# Nanobody mutations at a response regulator receiver domain

The target is a response regulator receiver domain-containing protein from Polyangia.

Target sequence: MAHPGVVFLDDDKDLRDLFVDVVALLAERECLTVGSVDELVHNRKQVLGADLVILDINLGPGLPSGLDAYKWLREQNYRGQVVFLTGHAASHPLVAEARQFAGVRVYEKPLPVPTIARLLEREPD

Starting nanobody, numbered sequentially along its chain: EVQLVESGGGLVQPGRSLTLSCAASGFSISINAMGWYRQAPGKQRELVAAIFRGHTNYADSVKGRFTISRDNAKNSIYLQMNSLRPEDTALYYCAKIPLTLGFLIAGNEPDYWGQGTQVTVSS

Predicted structure:
Amino acid sequence: MAHPGVVFLDDDKDLRDLFVDVVALLAERECLTVGSVDELVHNRKQVLGADLVILDINLGPGLPSGLDAYKWLREQNYRGQVVFLTGHAASHPLVAEARQFAGVRVYEKPLPVPTIARLLEREPD
Amino acid sequence: EVQLVESGGGLVQPGRSLTLSCAASGFSISINAMGWYRQAPGKQRELVAAIFRGHTNYADSVKGRFTISRDNAKNSIYLQMNSLRPEDTALYYCAKIPLTLGFLIAGNEPDYWGQGTQVTVSS
Repeated sequence: MAHPGVVFLDDDKDLRDLFVDVVALLAERECLTVGSVDELVHNRKQVLGADLVILDINLGPGLPSGLDAYKWLREQNYRGQVVFLTGHAASHPLVAEARQFAGVRVYEKPLPVPTIARLLEREPD
Repeated sequence: EVQLVESGGGLVQPGRSLTLSCAASGFSISINAMGWYRQAPGKQRELVAAIFRGHTNYADSVKGRFTISRDNAKNSIYLQMNSLRPEDTALYYCAKIPLTLGFLIAGNEPDYWGQGTQVTVSS
């Protein structure tokens, strides 16, 4: 029986590659990493089947953000857990907007592996 | 109990090579991040190199000259130091590093240290 997947959206390939290895260490979970909102949408079926989606807020200047990814997930009626990850200061406008979404947590980079382990063990709401 | 035992330090001439070893016990290096740090006289300890599985990170001052590696069967990590310079003179420490997304970025503080091995580069 396959475990529900986990999705990581971040434009930094080195962080995506590291995340895959961290998940492999912590759990036997299917792991999808994507570098952009367009790539996230392209993988709609696997994304909507995951029970955890981690969204980096800043995906590069002039590109759709993690907030755009979140809004898309809401349009799709995604019911799994969503968390934001940020390297921005708490006062950054995108971070402030992310904190206004009910039931969604915002974590600062770098994300500790024990925090990742706890997220991987949580059930969807 | 976690122990980290460094060896391989010594006095060498500039331009020569030296290999440091660190034998770990009390945990498996195969599932942990590990690193080498150094402390020159009057300076703070600084990261030299870190390794987690296939992921490595190096201080800019040693890139291209030093190589970190590991041997899971011997539960050991190594630091191959080539083209040594007088400014590489320091006490070198093996360390166990808490793993984060970003362990390859400076600023992660080790949770365990060895006692260190001295490297002196002098004519």

Every structure and outcome here is a prediction, with no binding measurement behind it.

## The binder's CDR2 and CDR3 loops

What happens when the starting binder, the first incumbent, receives p.His55Leu in CDR2 and p.Thr100Asp in CDR3?

The pair is predicted to be deleterious. Leucine removes a ring that can form hydrogen bonds, and aspartate adds a negative charge. Neither binder can be placed reliably on the target, so contacts cannot explain the result.

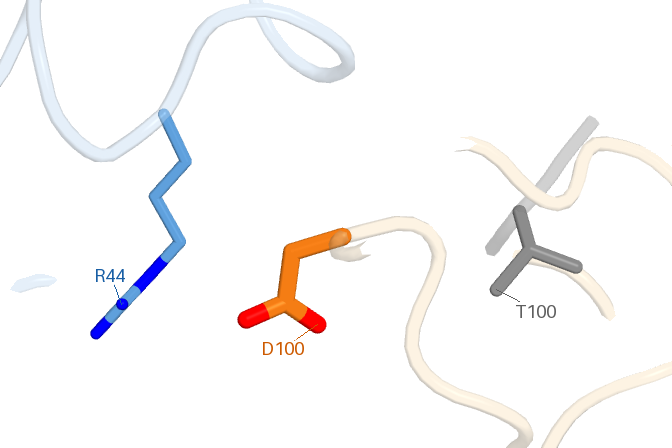
Close-up of p.Thr100Asp with target Arg44, the old binder laid onto the new pose, showing the old side chain in gray, the new in orange and the target in blue. The close-ups each come from a single predicted structure, whose polar contacts are dashed; the discussion ignores those that don't recur across predictions.

How does the start respond to p.Arg53Phe in CDR2 with p.Gly102Trp in CDR3?

The predicted effect is deleterious. Bulky aromatic rings replace a charged side chain and a flexible glycine. The binding geometry remains uncertain, so neither can be tied to a particular contact, and the start stays the incumbent.

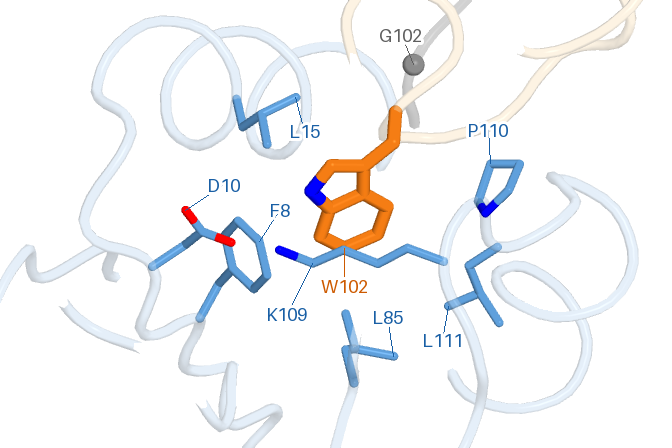
The p.Gly102Trp mutation with target Phe8, Asp10, Leu15, Leu85 and Lys109 to Leu111.

What follows from p.His55Phe and p.Phe103Tyr?

This variant is also predicted to be deleterious. Both positions stay aromatic, with binder residue 55 losing its ring nitrogens and residue 103 gaining a hydroxyl. Without a dependable pose, the cause stays open.

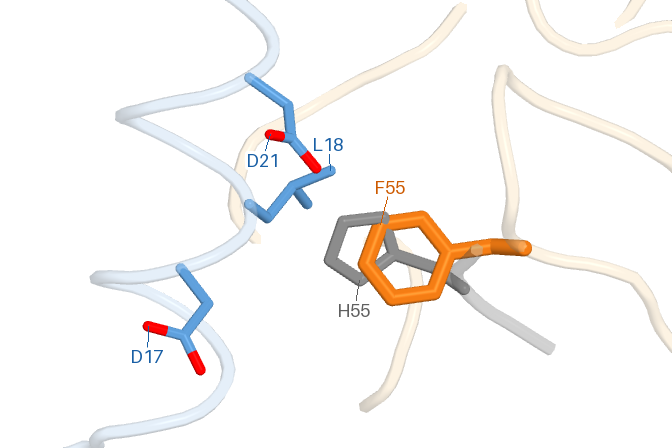
The p.His55Phe mutation with target Asp17, Leu18 and Asp21.

How do two CDR3 mutations, p.Thr100Ser and p.Phe103Pro, compare with the start?

They are predicted to be beneficial, and this variant becomes the incumbent. The binder now has a credible placement, in which its Ser100 grazes target Leu18 and the stretch from Pro110 to Val113. Binder Pro103 makes no lasting contact. Proline restricts the backbone and may help shape the loop, but the two mutations arrive together and neither can take sole credit.

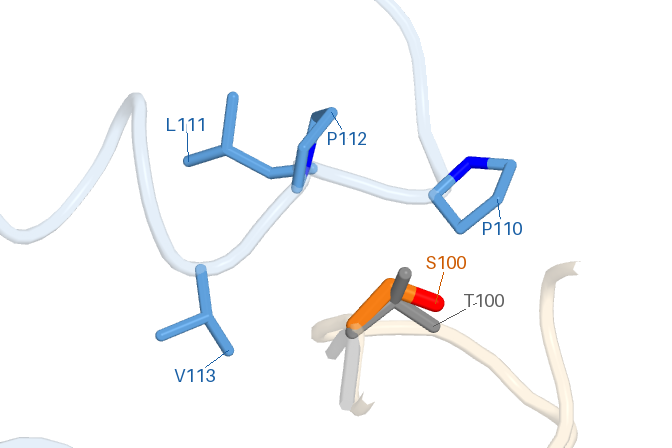
The p.Thr100Ser mutation beside target Pro110, Leu111, Pro112 and Val113.

## Around target Leu25 and Pro112

What is the effect of p.Ile31Arg in CDR1 together with p.Ile97Met and p.Ser100Thr in CDR3?

The combination is predicted to be beneficial, so all three are carried forward alongside Pro103. Binder Arg31 rests against target Leu25 as isoleucine did, plausibly through the hydrocarbon part of its side chain. Binder residue 97 has no persistent contact in either form.

Thr100, with its extra methyl group, trades serine's scattered light contacts for a firmer seat on target Pro112. Nearby, binder Leu99 gains a backbone-to-backbone hydrogen bond with target Val113. CDR3 may be better aligned, though which mutation is responsible is unclear.

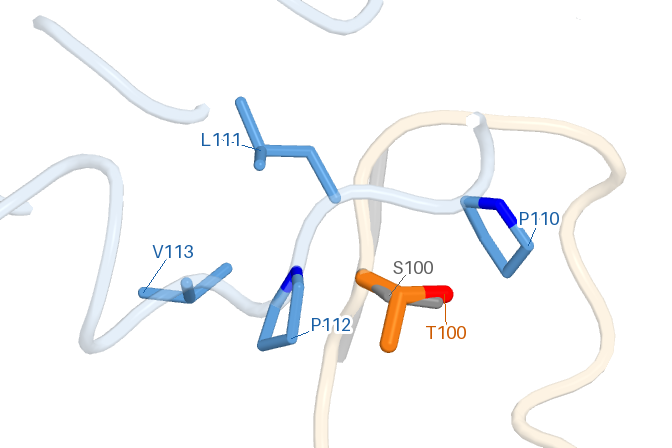
The p.Ser100Thr mutation beside target Pro110 to Val113.

How does the new incumbent fare with p.Arg31Ile and p.Asn108Val?

The change is predicted to be deleterious. Binder residue 31 still lies against target Leu25, and residue 108 in CDR3 has no regular target partner before or after, so the contacts do not account for the loss. Both mutations replace a polar side chain with a hydrophobic one, which could be costly at positions exposed to water.

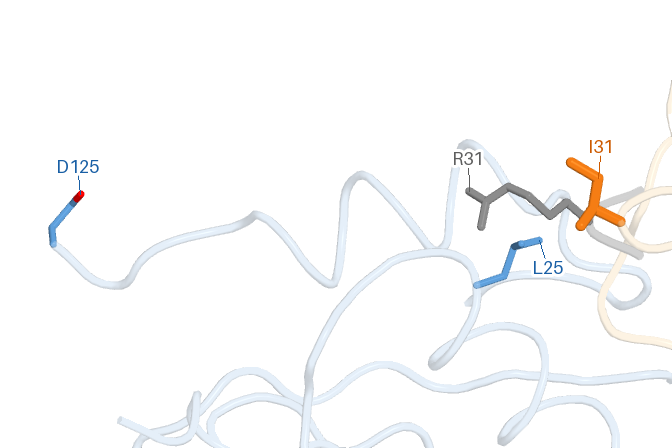
The p.Arg31Ile mutation with target Leu25 and Asp125.

What if p.Arg31Ile and p.Asn108Val are joined by p.Thr100Ser?

The three are predicted to be strongly deleterious. Binder positions 31 and 108 behave as in the previous variant, while Ser100 gives up threonine's packing against target Pro112 and only brushes Leu18 and Pro110 to Val113. Since serine is the only difference between these two variants, threonine appears preferable in this background.

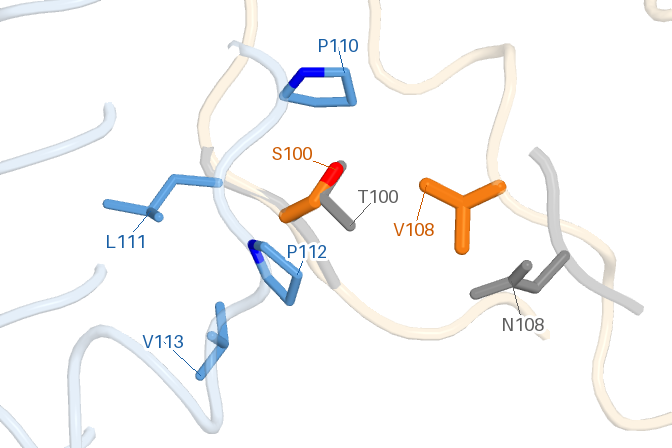
The p.Thr100Ser and p.Asn108Val mutations with target Pro110 to Val113.

What do p.Thr100Gly, p.Gly102Phe and p.Ala106Asp do to the design?

They are predicted to be strongly deleterious, and the binder loses its well-defined placement. In the incumbent, Thr100 sits on target Pro112, Gly102 skims target Leu15, Leu18 and Pro110, and Ala106 has no consistent contact. A phenyl ring may not fit where glycine passes so close, but the lost threonine side chain or the added charge could also be responsible.

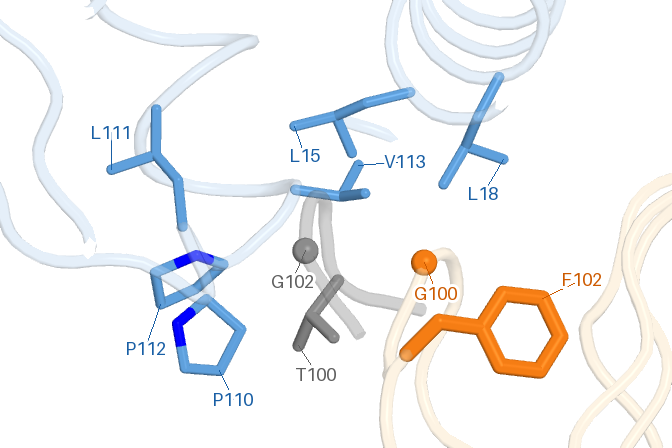
The p.Gly102Phe and p.Thr100Gly mutations, laid onto the earlier pose, with target Leu15, Leu18 and Pro110 to Val113.

## Beside target Asp21

What comes of p.Met34Leu in CDR1 with p.Arg53Lys in CDR2?

The pair is predicted to be neutral, and the incumbent stays. Binder residue 34 does not engage the target steadily in either form. Lys53 lies against target Asp21 just as arginine does, keeping a long, positively charged side chain beside an acidic one.

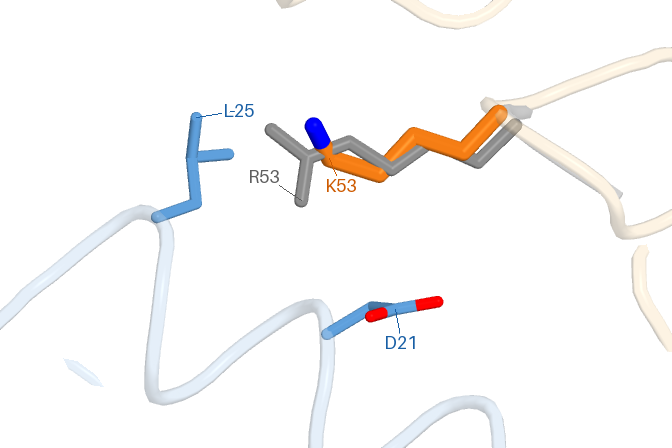
The p.Arg53Lys mutation with target Asp21 and Leu25.

And what comes of pairing p.Met34Leu with p.Arg53Ser?

This variant is predicted to be deleterious. Binder Leu34 again has no regular contact, and the short Ser53 hardly reaches target Asp21. Because the previous variant also carries Leu34, the comparison isolates serine against lysine. It suggests that length, positive charge or both are useful at position 53.

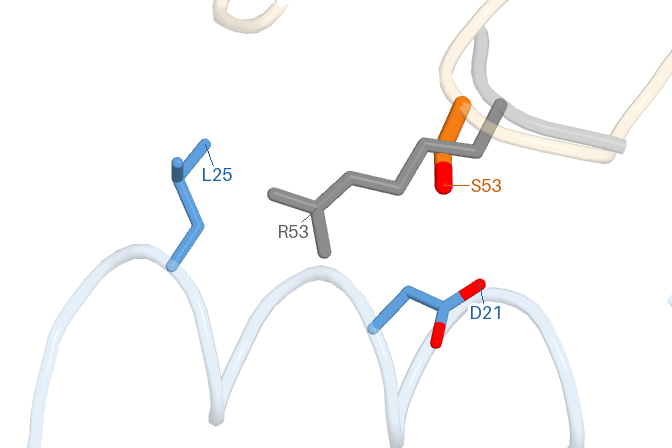
The p.Arg53Ser mutation with target Asp21 and Leu25.

## The target's Pro110 loop and the Leu18 helix

How do p.Met97Ile and p.Asn108Val perform together?

Their predicted effect is deleterious. Binder residue 97 still lacks a stable target contact, Val108 now grazes target Pro110, and Thr100 gains packing against that same proline. These added contacts do not explain the decline. Every variant with Val108 falls behind the incumbent, but that mutation is never tested alone.

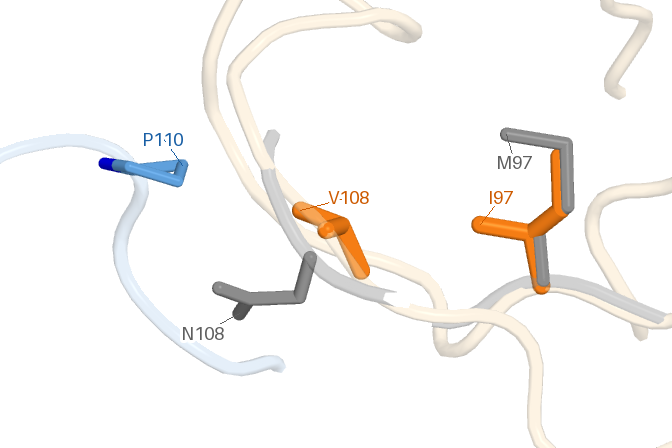
The p.Asn108Val and p.Met97Ile mutations with target Pro110, the old binder laid onto the new pose.

What results from p.His55Arg and p.Leu101Ile?

The outcome is predicted to be strongly deleterious. Binder His55 lies against target Asp17 and Leu18 and forms a hydrogen bond with Asp21. Arginine keeps the first two contacts but loses that bond, instead reaching target Asp14 and bonding to its backbone.

Binder Leu101 fills a hydrophobic pocket lined by target Phe8, Leu15, Leu18, Phe19 and Ile116. Isoleucine preserves the backbone hydrogen bond with target Leu111, yet loses Phe8 and Leu15 while picking up Val22. Branching nearer the backbone may suit the pocket less well, although either mutation could drive the loss.

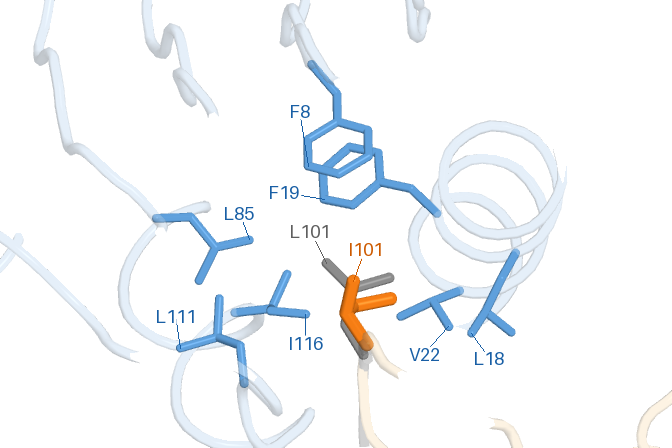
The p.Leu101Ile mutation among target Phe8, Leu18, Phe19, Val22, Leu85, Leu111 and Ile116.

Where does a variant with p.Thr100Ser and p.Ile105Gly stand?

It is predicted to be beneficial and becomes the incumbent. Binder residue 100 shifts its packing from target Pro112 to Pro110, while residue 105 has no sustained contact as either isoleucine or glycine. Glycine may let the loop bend in a way that seats serine differently. Serine looked costly in an earlier background, so the preference at position 100 seems to depend on the rest of the binder.

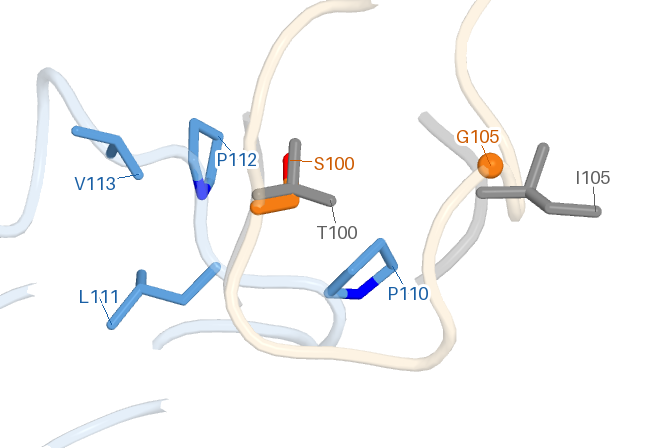
The p.Thr100Ser and p.Ile105Gly mutations with target Pro110 to Val113.

How does this incumbent take p.Arg31Thr and p.Met97Gly?

The pair is predicted to be strongly deleterious, leaving no trustworthy pose. Binder Arg31 had rested on target Leu25, which the shorter threonine might struggle to reach. Met97 had no regular target contact but may support CDR3 from within the binder. This variant cannot separate those possibilities.

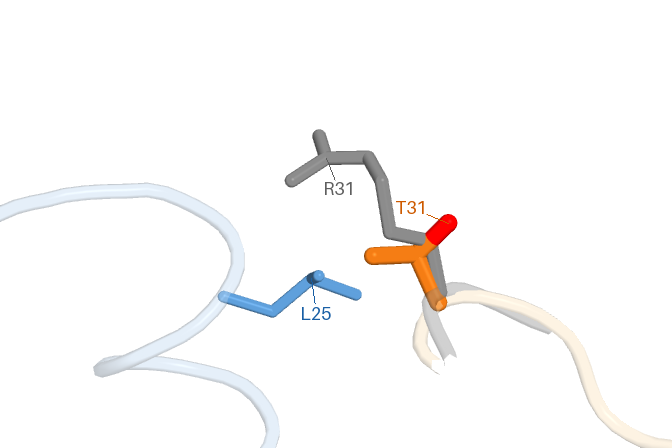
The p.Arg31Thr mutation, laid onto the earlier pose, with target Leu25.

What is the consequence of p.His55Leu with p.Leu104Ile?

A strongly deleterious effect is predicted. Binder Leu55 keeps contact with target Asp17 and Leu18, but its side chain cannot form histidine's hydrogen bond with Asp21. Elsewhere the packing increases: Ile104 presses on target Leu18, which leucine only brushed, while binder Arg53 settles against target Asp21 and binder Leu101 against target Leu111. A reasonable inference is that these gains do not repay the lost hydrogen bond, though Ile104 may carry its own cost.

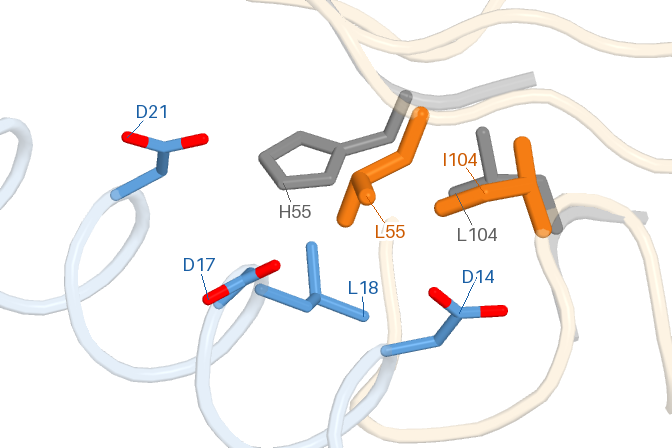
The p.His55Leu and p.Leu104Ile mutations with target Asp14, Asp17, Leu18 and Asp21.

What happens with p.Arg53Gly, p.Ser100Asn and p.Ala106Gly?

The set is predicted to be deleterious. Binder Gly53 loses arginine's light contacts with target Asp21 and Leu25. Asn100 stays against target Pro110, residue 106 still skims that proline, and binder Leu101 gains packing with target Leu111. The decline fits the earlier preference for a long, basic residue at position 53, but two new glycines could also loosen the loops.

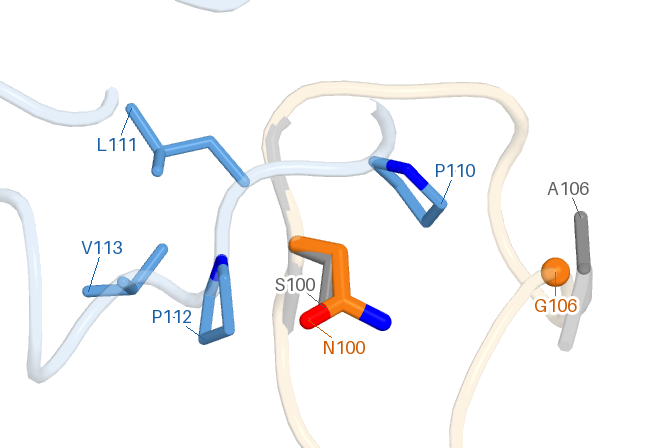
The p.Ser100Asn and p.Ala106Gly mutations with target Pro110 to Val113.

How do p.His55Lys and p.Leu101Val compare with the incumbent?

They are predicted to be strongly deleterious, and the binding geometry becomes uncertain. The mutations alter both the histidine bonded to target Asp21 and the leucine in the pocket. Lysine may not reproduce the ring's hydrogen-bond geometry, and valine may be too short to reach target Phe8 and Leu15. Their separate shares are unknown.

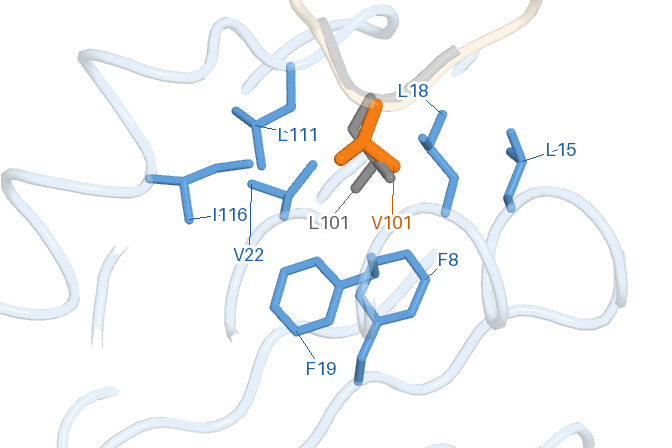
The p.Leu101Val mutation with target Phe8, Leu15, Leu18, Phe19, Val22, Leu111 and Ile116.

What is the effect of p.Leu99Met, p.Leu101Val and p.Gly102Val, all in CDR3?

This variant is predicted to be strongly deleterious, again with no reliable placement. In the incumbent, Leu99 lies against target Val22 and Val113 and bonds to the latter's backbone, Leu101 occupies the pocket, and Gly102 passes close to target Leu15, Leu18 and Pro110. All three replacements are hydrophobic, which suggests that this segment needs a particular shape as well as nonpolar chemistry.

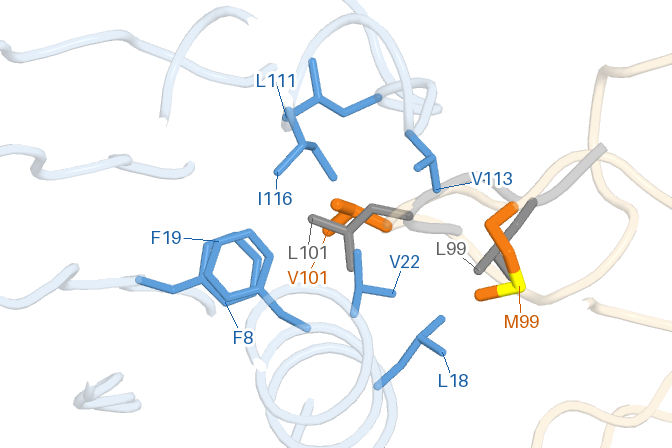
The p.Leu101Val and p.Leu99Met mutations with target Phe8, Leu18, Phe19, Val22, Leu111, Val113 and Ile116.

## The whole interface

The best design is the incumbent established by p.Thr100Ser and p.Ile105Gly. It differs from the start by p.Ile31Arg, p.Ile97Met, p.Thr100Ser, p.Phe103Pro and p.Ile105Gly. Together these are predicted to be strongly beneficial, and the interface is modelled with moderate confidence.

Final sequence: EVQLVESGGGLVQPGRSLTLSCAASGFSISRNAMGWYRQAPGKQRELVAAIFRGHTNYADSVKGRFTISRDNAKNSIYLQMNSLRPEDTALYYCAKMPLSLGPLGAGNEPDYWGQGTQVTVSS

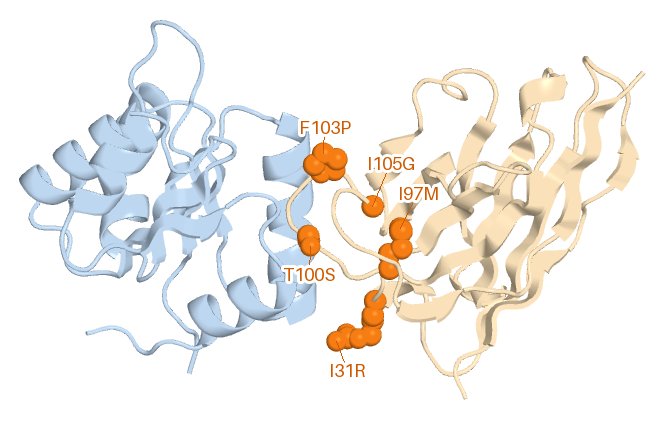
The final complex, with the target in pale blue, the binder in pale orange and the side chains that differ from the start as orange spheres.

The predictions favor a binder whose CDR3 presents two leucines to the target's hydrophobic surface. Leu101 sits among target Phe8, Leu15, Leu18, Phe19 and Ile116, and Leu99 covers Val22 and Val113, with backbone hydrogen bonds to target Leu111 and Val113 respectively. Between them, position 100 suits serine or threonine against a target proline, depending on the surrounding loop. The favored loop also keeps Gly102 and carries Met97, Pro103 and Gly105, three residues whose contribution, if any, is probably to its shape.

Along the target helix, the predictions favor binder His55 for its hydrogen bond to Asp21, with arginine or lysine nearby at position 53. Binder Phe52, which is never varied, covers target Leu18 and Leu25, and binder Arg31 also rests on Leu25.

The predictions disfavor variants that put isoleucine or valine at binder position 101, enlarge Gly102, replace His55, cut residue 53 down to serine or glycine, move away from Arg31 or Met97, or introduce Val108. Most of these warnings come from combined mutations, so they are firmer for the combinations than for any single residue.